Replacements in a nanobody against a LIM domain protein

The target is a LIM zinc-binding domain-containing protein from Tylenchina.

Target sequence: MNFSSGPRRKICYLCKQPIDVMAPKVEIQRQTVHKECFRCCICDEHLLPGYCAMDDGLCQIDFLFNHFGPLWFCHKHMMLGSGEKLEMLKQKMRNAGVNIA

Starting nanobody, numbered sequentially along the chain: EVQLVESGGGLVQPGGSLRLSCAASGRTDNIKIMGWYRQAPGKGRELVAGIRVLTDSTGYADSVKGRFTISRDNAKNTLYLQMNSLRPEDTAVYYCAFGETNGPLSLPGSFDYWGQGTLVTVSS

Co-folded model of the target and the binder:
């Protein structure tokens, strides 16, 4: 029975869908994302602002960016070297049946 | 261009088990999430279980935790739902869904492809 004018909704930077006004959301690097979308690329744990990092170098690798989007890492995994992160992500792609060029 | 076909529904007594299957055909190489939703008469469609393809991370509705298990078989391009300890309130049409964007599992808009549904009836 509620008829409302549509609230202005921000668009999740990660999934590109509207974020409902009441839905949990996170602001990171001037972008708004669903809280559920903001997860570590390696372990899938929810990320906390201030306790996570993006790997800019890995984001330059097209096959990684195309499959994972912006590459965010939780506090444990952000401490790994980029080479180690790369190999772990490649293994996840292989496990999922993704062909790696 | 993904087609999804559910099977395995039917009539079962309370406490019983069923295994639902979702056979996928078409281009599935870009699928990021897979899930099972259900819709009871007069109610909205709700998430039952979902899986994120790249991480194998799963999520479950609270009402089914410990009783239902989602799994997948890449070789057969098939998603499964093992349903144990079934209750009358699990009666619903069950839908499988696949999405190409790694969005929230509990948001139906995250999913791009839906099956036709399979009926599960839990009744003595």
């Amino acid at each position: 029975m509620n008829f409302s004018s549509g609230p202005r909704r921000k668009i999740c930077y990660l999934c590109k869908q509207p974020i409902d006004v009441m839905a949990p959301k996170v602001e990171i690097q001037r972008q708004t994302v669903h809280k559920e979308c903001f997860r570590c690329c390696i372990c899938d744990e929810h990320l906390l602002p201030g306790y996570c990092a993006m790997d800019d170098g890995l984001c330059q690798i097209d096959f990684l960016f195309n499959h994972f989007g912006p590459l965010w890492f939780c506090h444990k995994h952000m401490m790994l070297g980029s080479g180690e992160k790369l190999e772990m992500l490649k293994q996840k792609m292989r496990n999922a049946g993704v062909n790696i060029a | 261009e993904v087609q999804l076909v559910e099977s395995g529904g039917g009539l079962v007594q309370p406490g019983g088990s069923l295994r639902l299957s979702c056979a996928a055909s078409g281009r599935t190489d870009n699928i990021k999430i897979m899930g099972w939703y259900r819709q009871a008469p007069g109610k909205g469609r709700e998430l039952v279980a979902g899986i994120r393809v790249l991480t194998d991370s799963t999520g479950y509705a609270d009402s089914v935790k410990g009783r239902f298990t989602i799994s997948r078989d890449n070789a057969k391009n098939t998603l499964y739902l093992q349903m144990n300890s079934l209750r009358p309130e699990d009666t619903a049409v069950y839908y499988c869904a696949f999405g190409e964007t790694n969005g929230p599992l509990s948001l139906p808009g995250s999913f791009d492809y839906w099956g036709q549904g399979t009926l599960v009836t839990v009744s003595s």

Structures and binding outcomes here are all predictions; none were measured.

Problem: The first mutant carries R52G/L54N, both in the binder's CDR2. How does it compare with the starting design?

Solution: Computed binding goes down sharply. R52 forms a salt bridge with target E36, while L54 rests against target H67, F68 and M93. Glycine removes the charge, asparagine offers a polar group to a largely hydrophobic patch, and the mutant cannot be placed reliably on the target. Either replacement could be responsible. The starting sequence remains the working design.

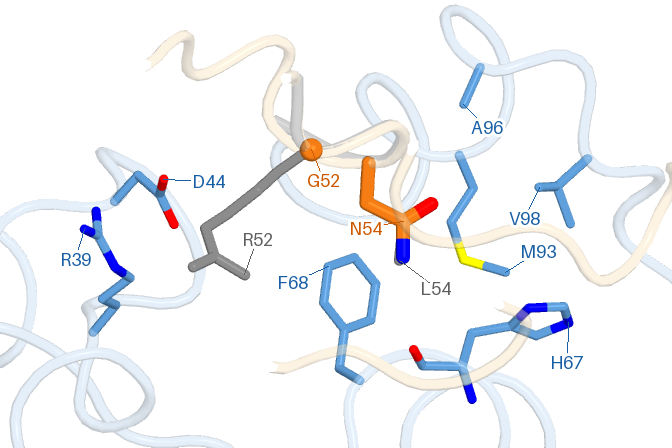
R52G/L54N overlaid on the earlier pose, with old side chains gray, new ones orange and target residues, including R39, D44, H67, F68 and M93, blue. Throughout, dashed lines are the polar contacts of just the one model drawn; the text follows the consensus of the predictions, so the two can differ.

Problem: What follows from S57G/P104H, in CDR2 and CDR3?

Solution: Computed binding goes up, and this becomes the working design. Histidine lies against target H34, E36 and C37, as proline did. Glycine gives up serine's hydrogen bond to target D44, and binder L105 loses its backbone hydrogen bond to target E36. These contacts do not explain the gain.

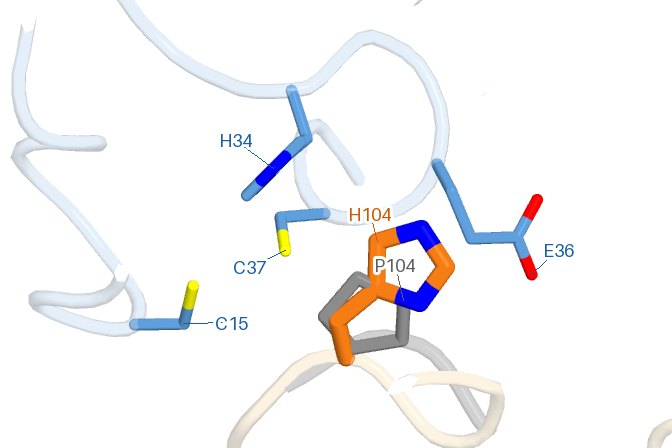
P104H beside target C15, H34, E36 and C37.

Problem: How does K32G/R52Y, in CDR1 and CDR2, fare?

Solution: There is a large drop in computed binding. In the working design, K32 leans on target H67, and R52 on target R39 despite their like charges. The mutant has no dependable pose. Losing either long, positive side chain might be the cause, and neither replacement is kept.

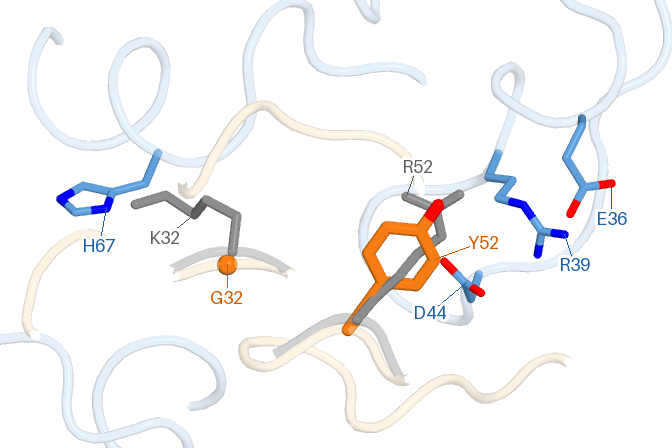
K32G/R52Y overlaid on the earlier pose, with target E36, R39, D44 and H67.

Problem: What is the effect of N30Y/R52T, in the same two loops?

Solution: Computed binding falls steeply, so the working design stays. Binder N30 has no consistent target contact to lose, which points toward the shortened side chain at 52. With the mutant's placement uncertain, however, harm from the tyrosine cannot be excluded.

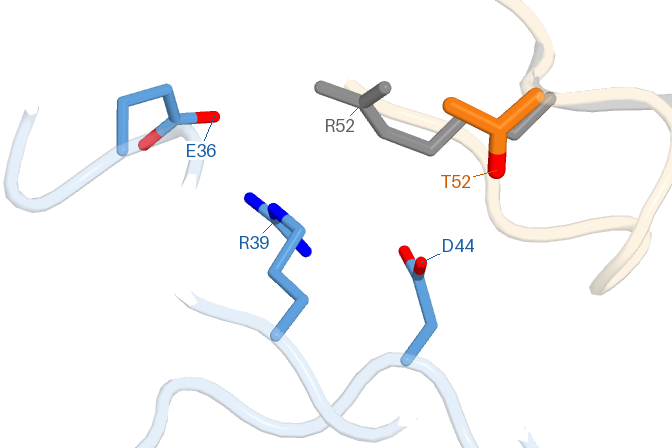
R52T overlaid on the earlier pose, near target E36, R39 and D44.

Problem: N30F/G103L puts hydrophobic side chains into CDR1 and CDR3. What happens?

Solution: Computed binding rises, and both replacements are carried forward. Neither new side chain touches the target consistently, and previously only G103 grazed it, at target C15 and C37. The gains lie elsewhere: binder R52 now presses against target D44, and binder N102 and H104 against target C15. Replacing a flexible glycine may settle CDR3 into a useful shape, though the two replacements are not tested apart.

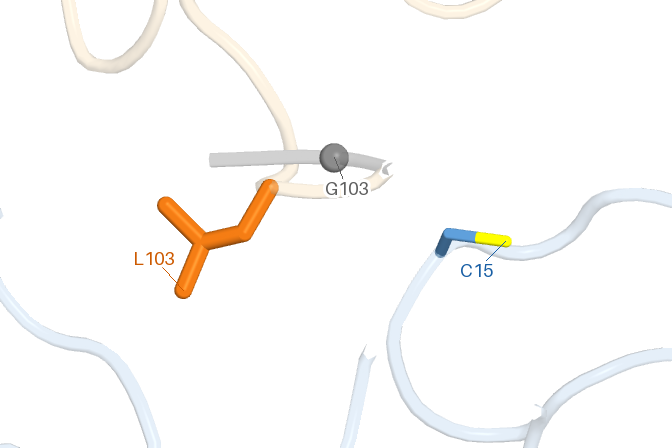
G103L with target C15.

Problem: How does L54F/S110T, in CDR2 and CDR3, compare?

Solution: It sends computed binding far down and is set aside. Phenylalanine keeps leucine's contacts with target H67, F68 and M93 and also reaches A96 and V98. Threonine touches target C15 and Q17 but lacks serine's hydrogen bond to Q17. Binder F30 and G109 gain contacts, while R52 stops packing against target D44. The larger ring may shift CDR2, or the serine bond may matter more than the added contacts.

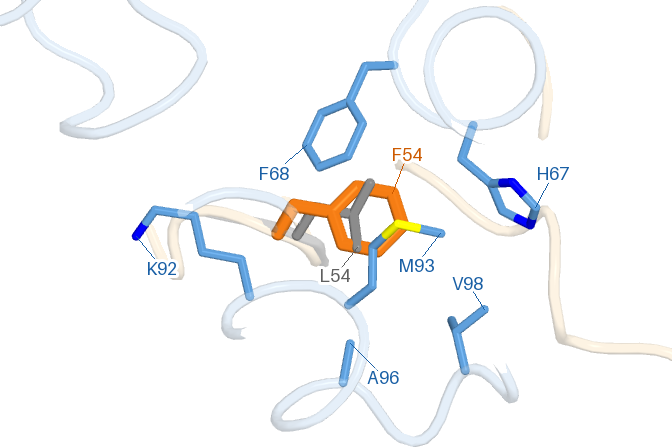
L54F among target H67, F68, M93, A96 and V98.

Problem: R52E/L105H reverses a CDR2 charge and alters CDR3. What is the result?

Solution: Computed binding drops heavily, and the working design is unchanged. By now R52 forms salt bridges with target E36 and D44, whereas L105 only brushes E36. Glutamate might suit nearby target R39, but it would face both acidic residues. That repulsion is a plausible reason why no convincing complex emerges.

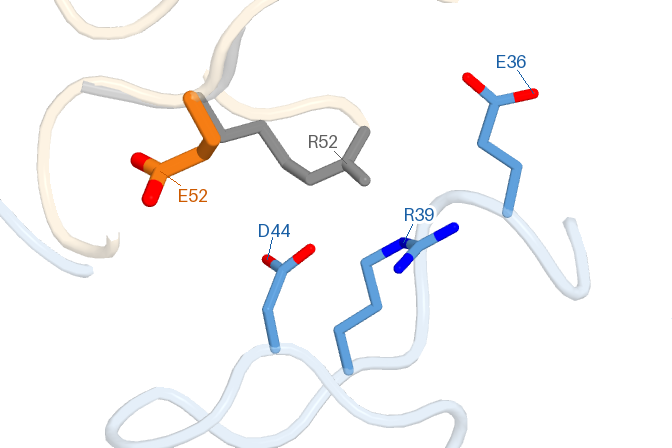
R52E overlaid on the earlier pose, facing target E36, R39 and D44.

Problem: What does T101R, in CDR3, do alone?

Solution: Computed binding goes down a long way, so threonine stays. Binder T101 has no lasting target contact in the working design, yet arginine leaves the binder without a reliable pose. The contacts offer no explanation; an effect on loop shape is possible.

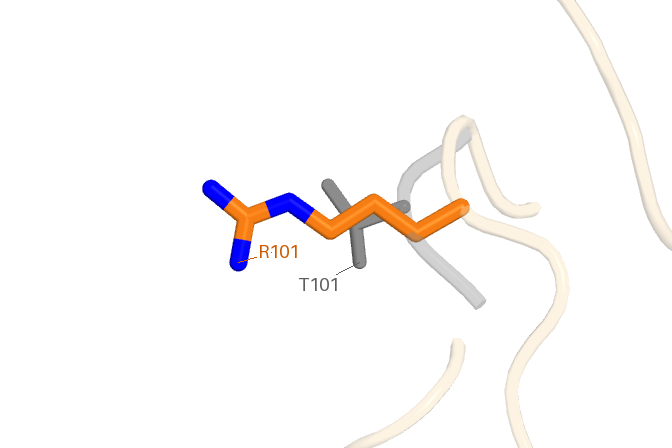
T101R overlaid on the earlier pose, with no target residue close enough to draw.

Problem: H104W enlarges a ring in CDR3. Which way does computed binding move?

Solution: It goes sharply down, and histidine is retained. H104 fits against target C15, H34, E36 and C37, whereas the mutant has no clear placement. Such a cluster of cysteines and histidine resembles a zinc site, which may be too rigid to make room for tryptophan.

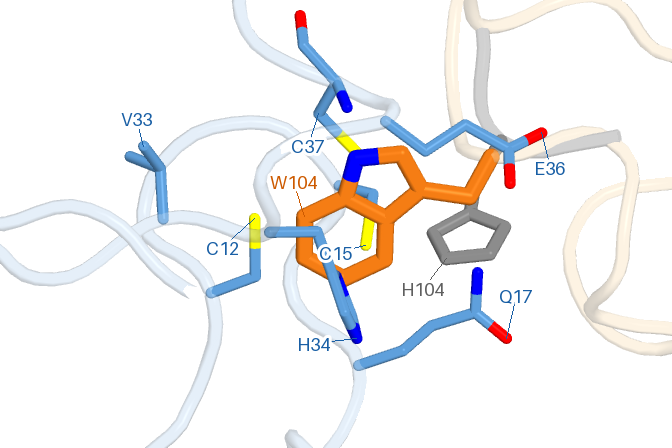
H104W overlaid on the earlier pose, near target C12, C15, H34, E36 and C37.

Problem: What comes of L54F/N102Y, which adds aromatic rings to CDR2 and CDR3?

Solution: A steep fall in computed binding rules the pair out. F54 again extends leucine's contacts to target A96 and V98, and Y102 adds target K16 to asparagine's contact with C15. Both mutants containing L54F fare badly, which casts suspicion on the phenylalanine without isolating it.

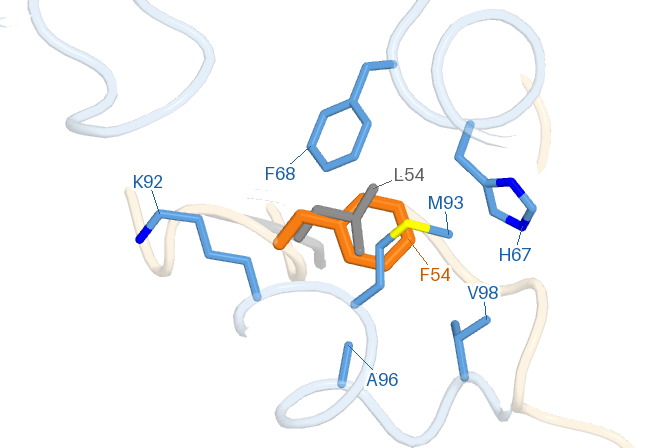
L54F against target H67, F68, K92, M93, A96 and V98.

Problem: How do the methionines of R52M/L105M, in CDR2 and CDR3, perform?

Solution: Computed binding is again far down, and neither is kept. Methionine preserves much of arginine's length but cannot form its salt bridges with target E36 and D44, and no trustworthy pose results. Since binder L105 hardly meets the target, the likelier reading is that length alone is insufficient at 52.

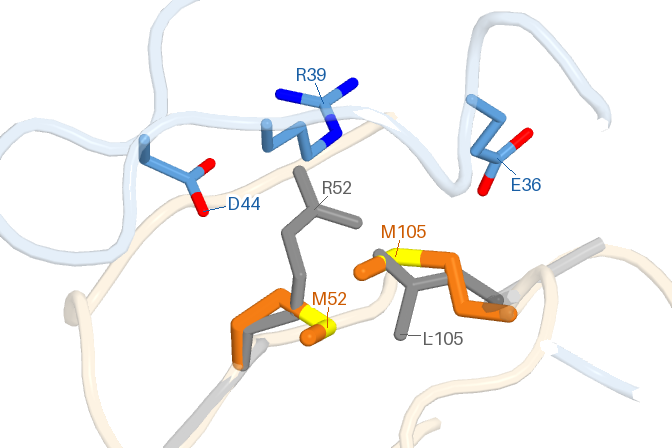
R52M/L105M overlaid on the earlier pose, with target E36, R39 and D44.

Problem: H104P restores the starting residue at this CDR3 position. What follows?

Solution: Computed binding plunges, so H104 stays. Histidine sits against target C15, H34, E36 and C37, and with proline the complex becomes uncertain. Proline did fit this spot in the starting design, so its effect apparently depends on the other replacements, perhaps the neighboring G103L.

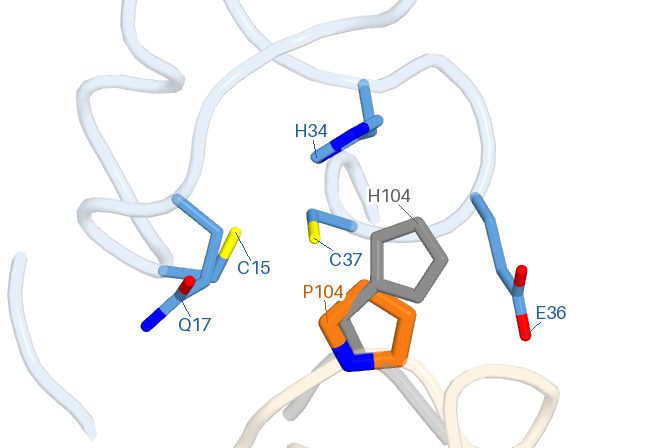
H104P overlaid on the earlier pose, beside target C15, H34, E36 and C37.

Problem: L54I moves a side-chain branch in CDR2. What is the effect?

Solution: Computed binding goes up, and I54 enters the working design. Isoleucine keeps leucine's contacts with target H67, F68 and M93 and adds V98. Binder D29 gains packing and a backbone-to-backbone hydrogen bond with target N99, and binder N102 now hydrogen-bonds to the backbone of target C15. Because the side chains are the same size, a better-fitting shape is the likely cause.

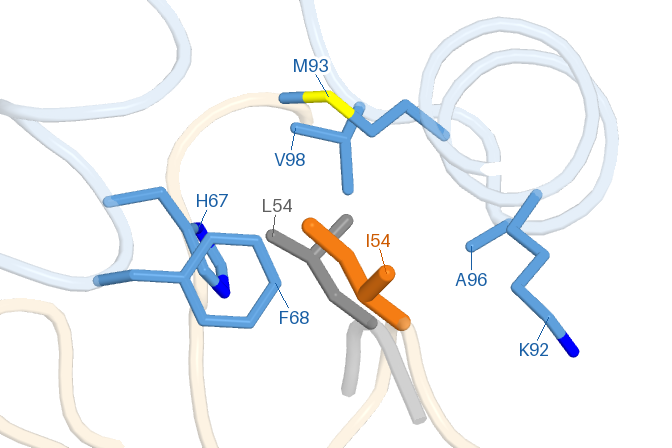
L54I among target H67, F68, M93 and V98.

Problem: How does K32F/L105F, in CDR1 and CDR3, compare?

Solution: Computed binding goes down, and the pair is dropped. K32 touches target H67 and hydrogen-bonds to the backbone of N66. F32 trades that bond for contacts with target F68, M93, V98 and I100, while position 105 loses its faint touch on target E36. Despite some new contacts elsewhere, binder I54 loses target H67 and V98, and framework N74 loses its hydrogen bond to target N95. The ring at 32 may compete with I54 for the same patch.

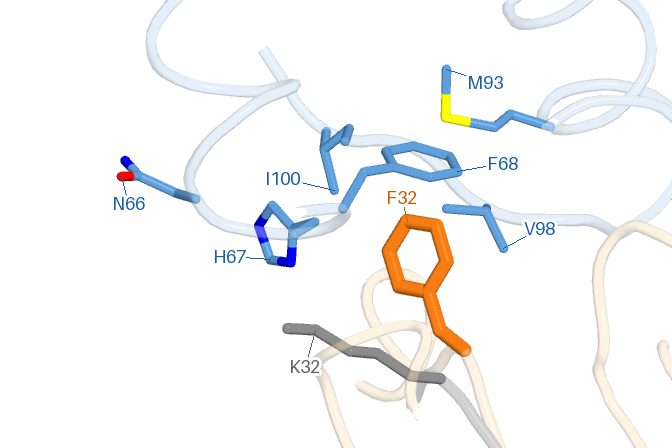
K32F with target N66, H67, F68, M93, V98 and I100.

Problem: What happens with G109T/S110Q, at adjacent CDR3 positions?

Solution: Computed binding falls markedly, leaving the working design as it is. G109 skims target Q17, and S110 hydrogen-bonds to it. In the mutant, T109 makes no regular contact and Q110 merely rests against Q17. As with S110T, losing the serine bond accompanies a large drop, although neither mutant changes serine alone.

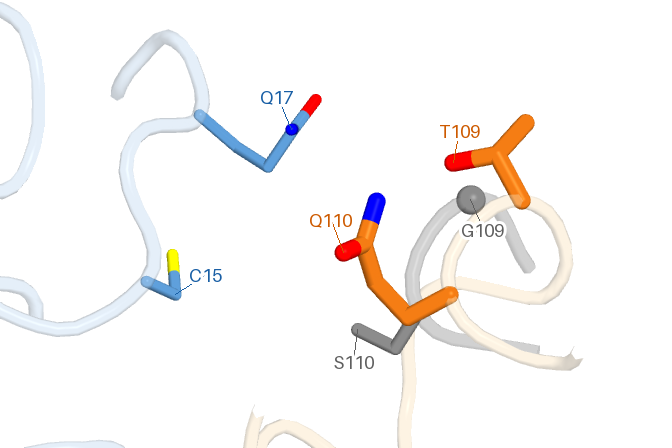
G109T/S110Q near target C15 and Q17.

Problem: G57R places a positive CDR2 side chain near target D44. How does it fare?

Solution: Computed binding goes down steeply, and glycine is kept. G57 only just reaches target D44. Arginine could in principle pair with that acid, but the mutant finds no well-defined pose. Since serine and glycine are both accommodated here, crowding or repulsion from target R39 may be responsible.

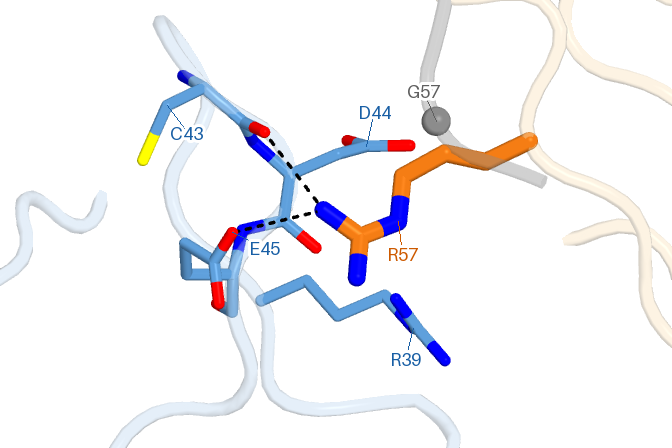
G57R overlaid on the earlier pose, with target R39, C43, D44 and E45.

Problem: What does I31V/H104P, in CDR1 and CDR3, do?

Solution: It brings computed binding sharply down and is not adopted. Binder I31 only grazes target H67 and V98, while H104 lies against target C15, H34, E36 and C37. The mutant cannot be positioned with confidence. H104P alone had the same effect, so it probably suffices here, and the effect of valine is unknown.

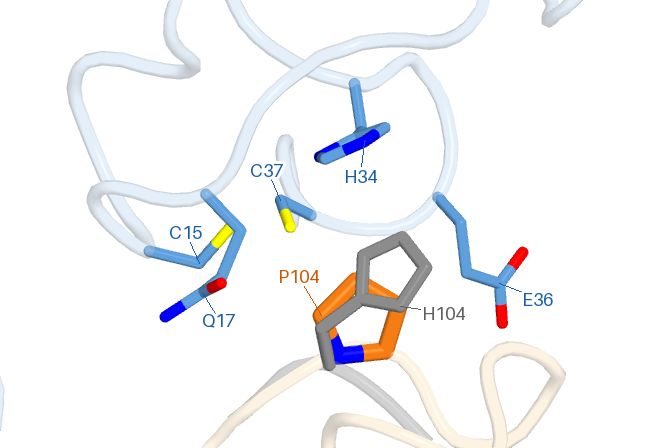
H104P overlaid on the earlier pose, near target C15, Q17, H34, E36 and C37.

The best design overall carries N30F/L54I/S57G/G103L/P104H. Its computed binding is far above that of the start, and its interface is predicted with confidence.

Final sequence: EVQLVESGGGLVQPGGSLRLSCAASGRTDFIKIMGWYRQAPGKGRELVAGIRVITDGTGYADSVKGRFTISRDNAKNTLYLQMNSLRPEDTAVYYCAFGETNLHLSLPGSFDYWGQGTLVTVSS

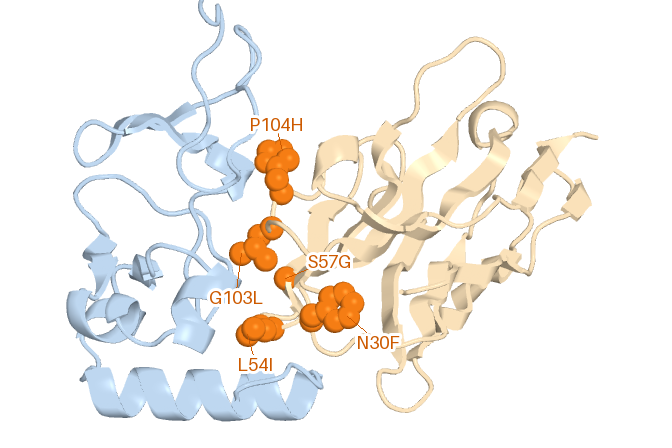
The whole final complex, with the target pale blue, the binder pale orange and side chains that differ from the start as orange spheres.

In the binder's CDR2, the predictions favor arginine at 52 to pair with target E36 and D44, supported by a hydrogen bond from T55 to D44. Every mutant lacking R52 fares much worse, though each also carries another replacement. At 54 they favor a medium-sized hydrophobic side chain, with isoleucine the best tried against target H67, F68, M93 and V98.

In CDR3, they favor histidine at 104 against target C15, H34, E36 and C37, with binder L103 reaching target F68 in the final model. Hydrogen bonds complete the predicted interface: binder S110 bonds to target Q17, and binder D29, K32, N74 and N102 to the target backbone at N99, N66, N95 and C15, respectively.

The predictions disfavor arginine at binder positions 57 and 101, and tryptophan or a return to proline at 104. Less directly, they argue against phenylalanine at 32 or 54 and against replacing S110. Touching more of this target does not by itself raise computed binding, particularly when a hydrogen bond is lost in exchange.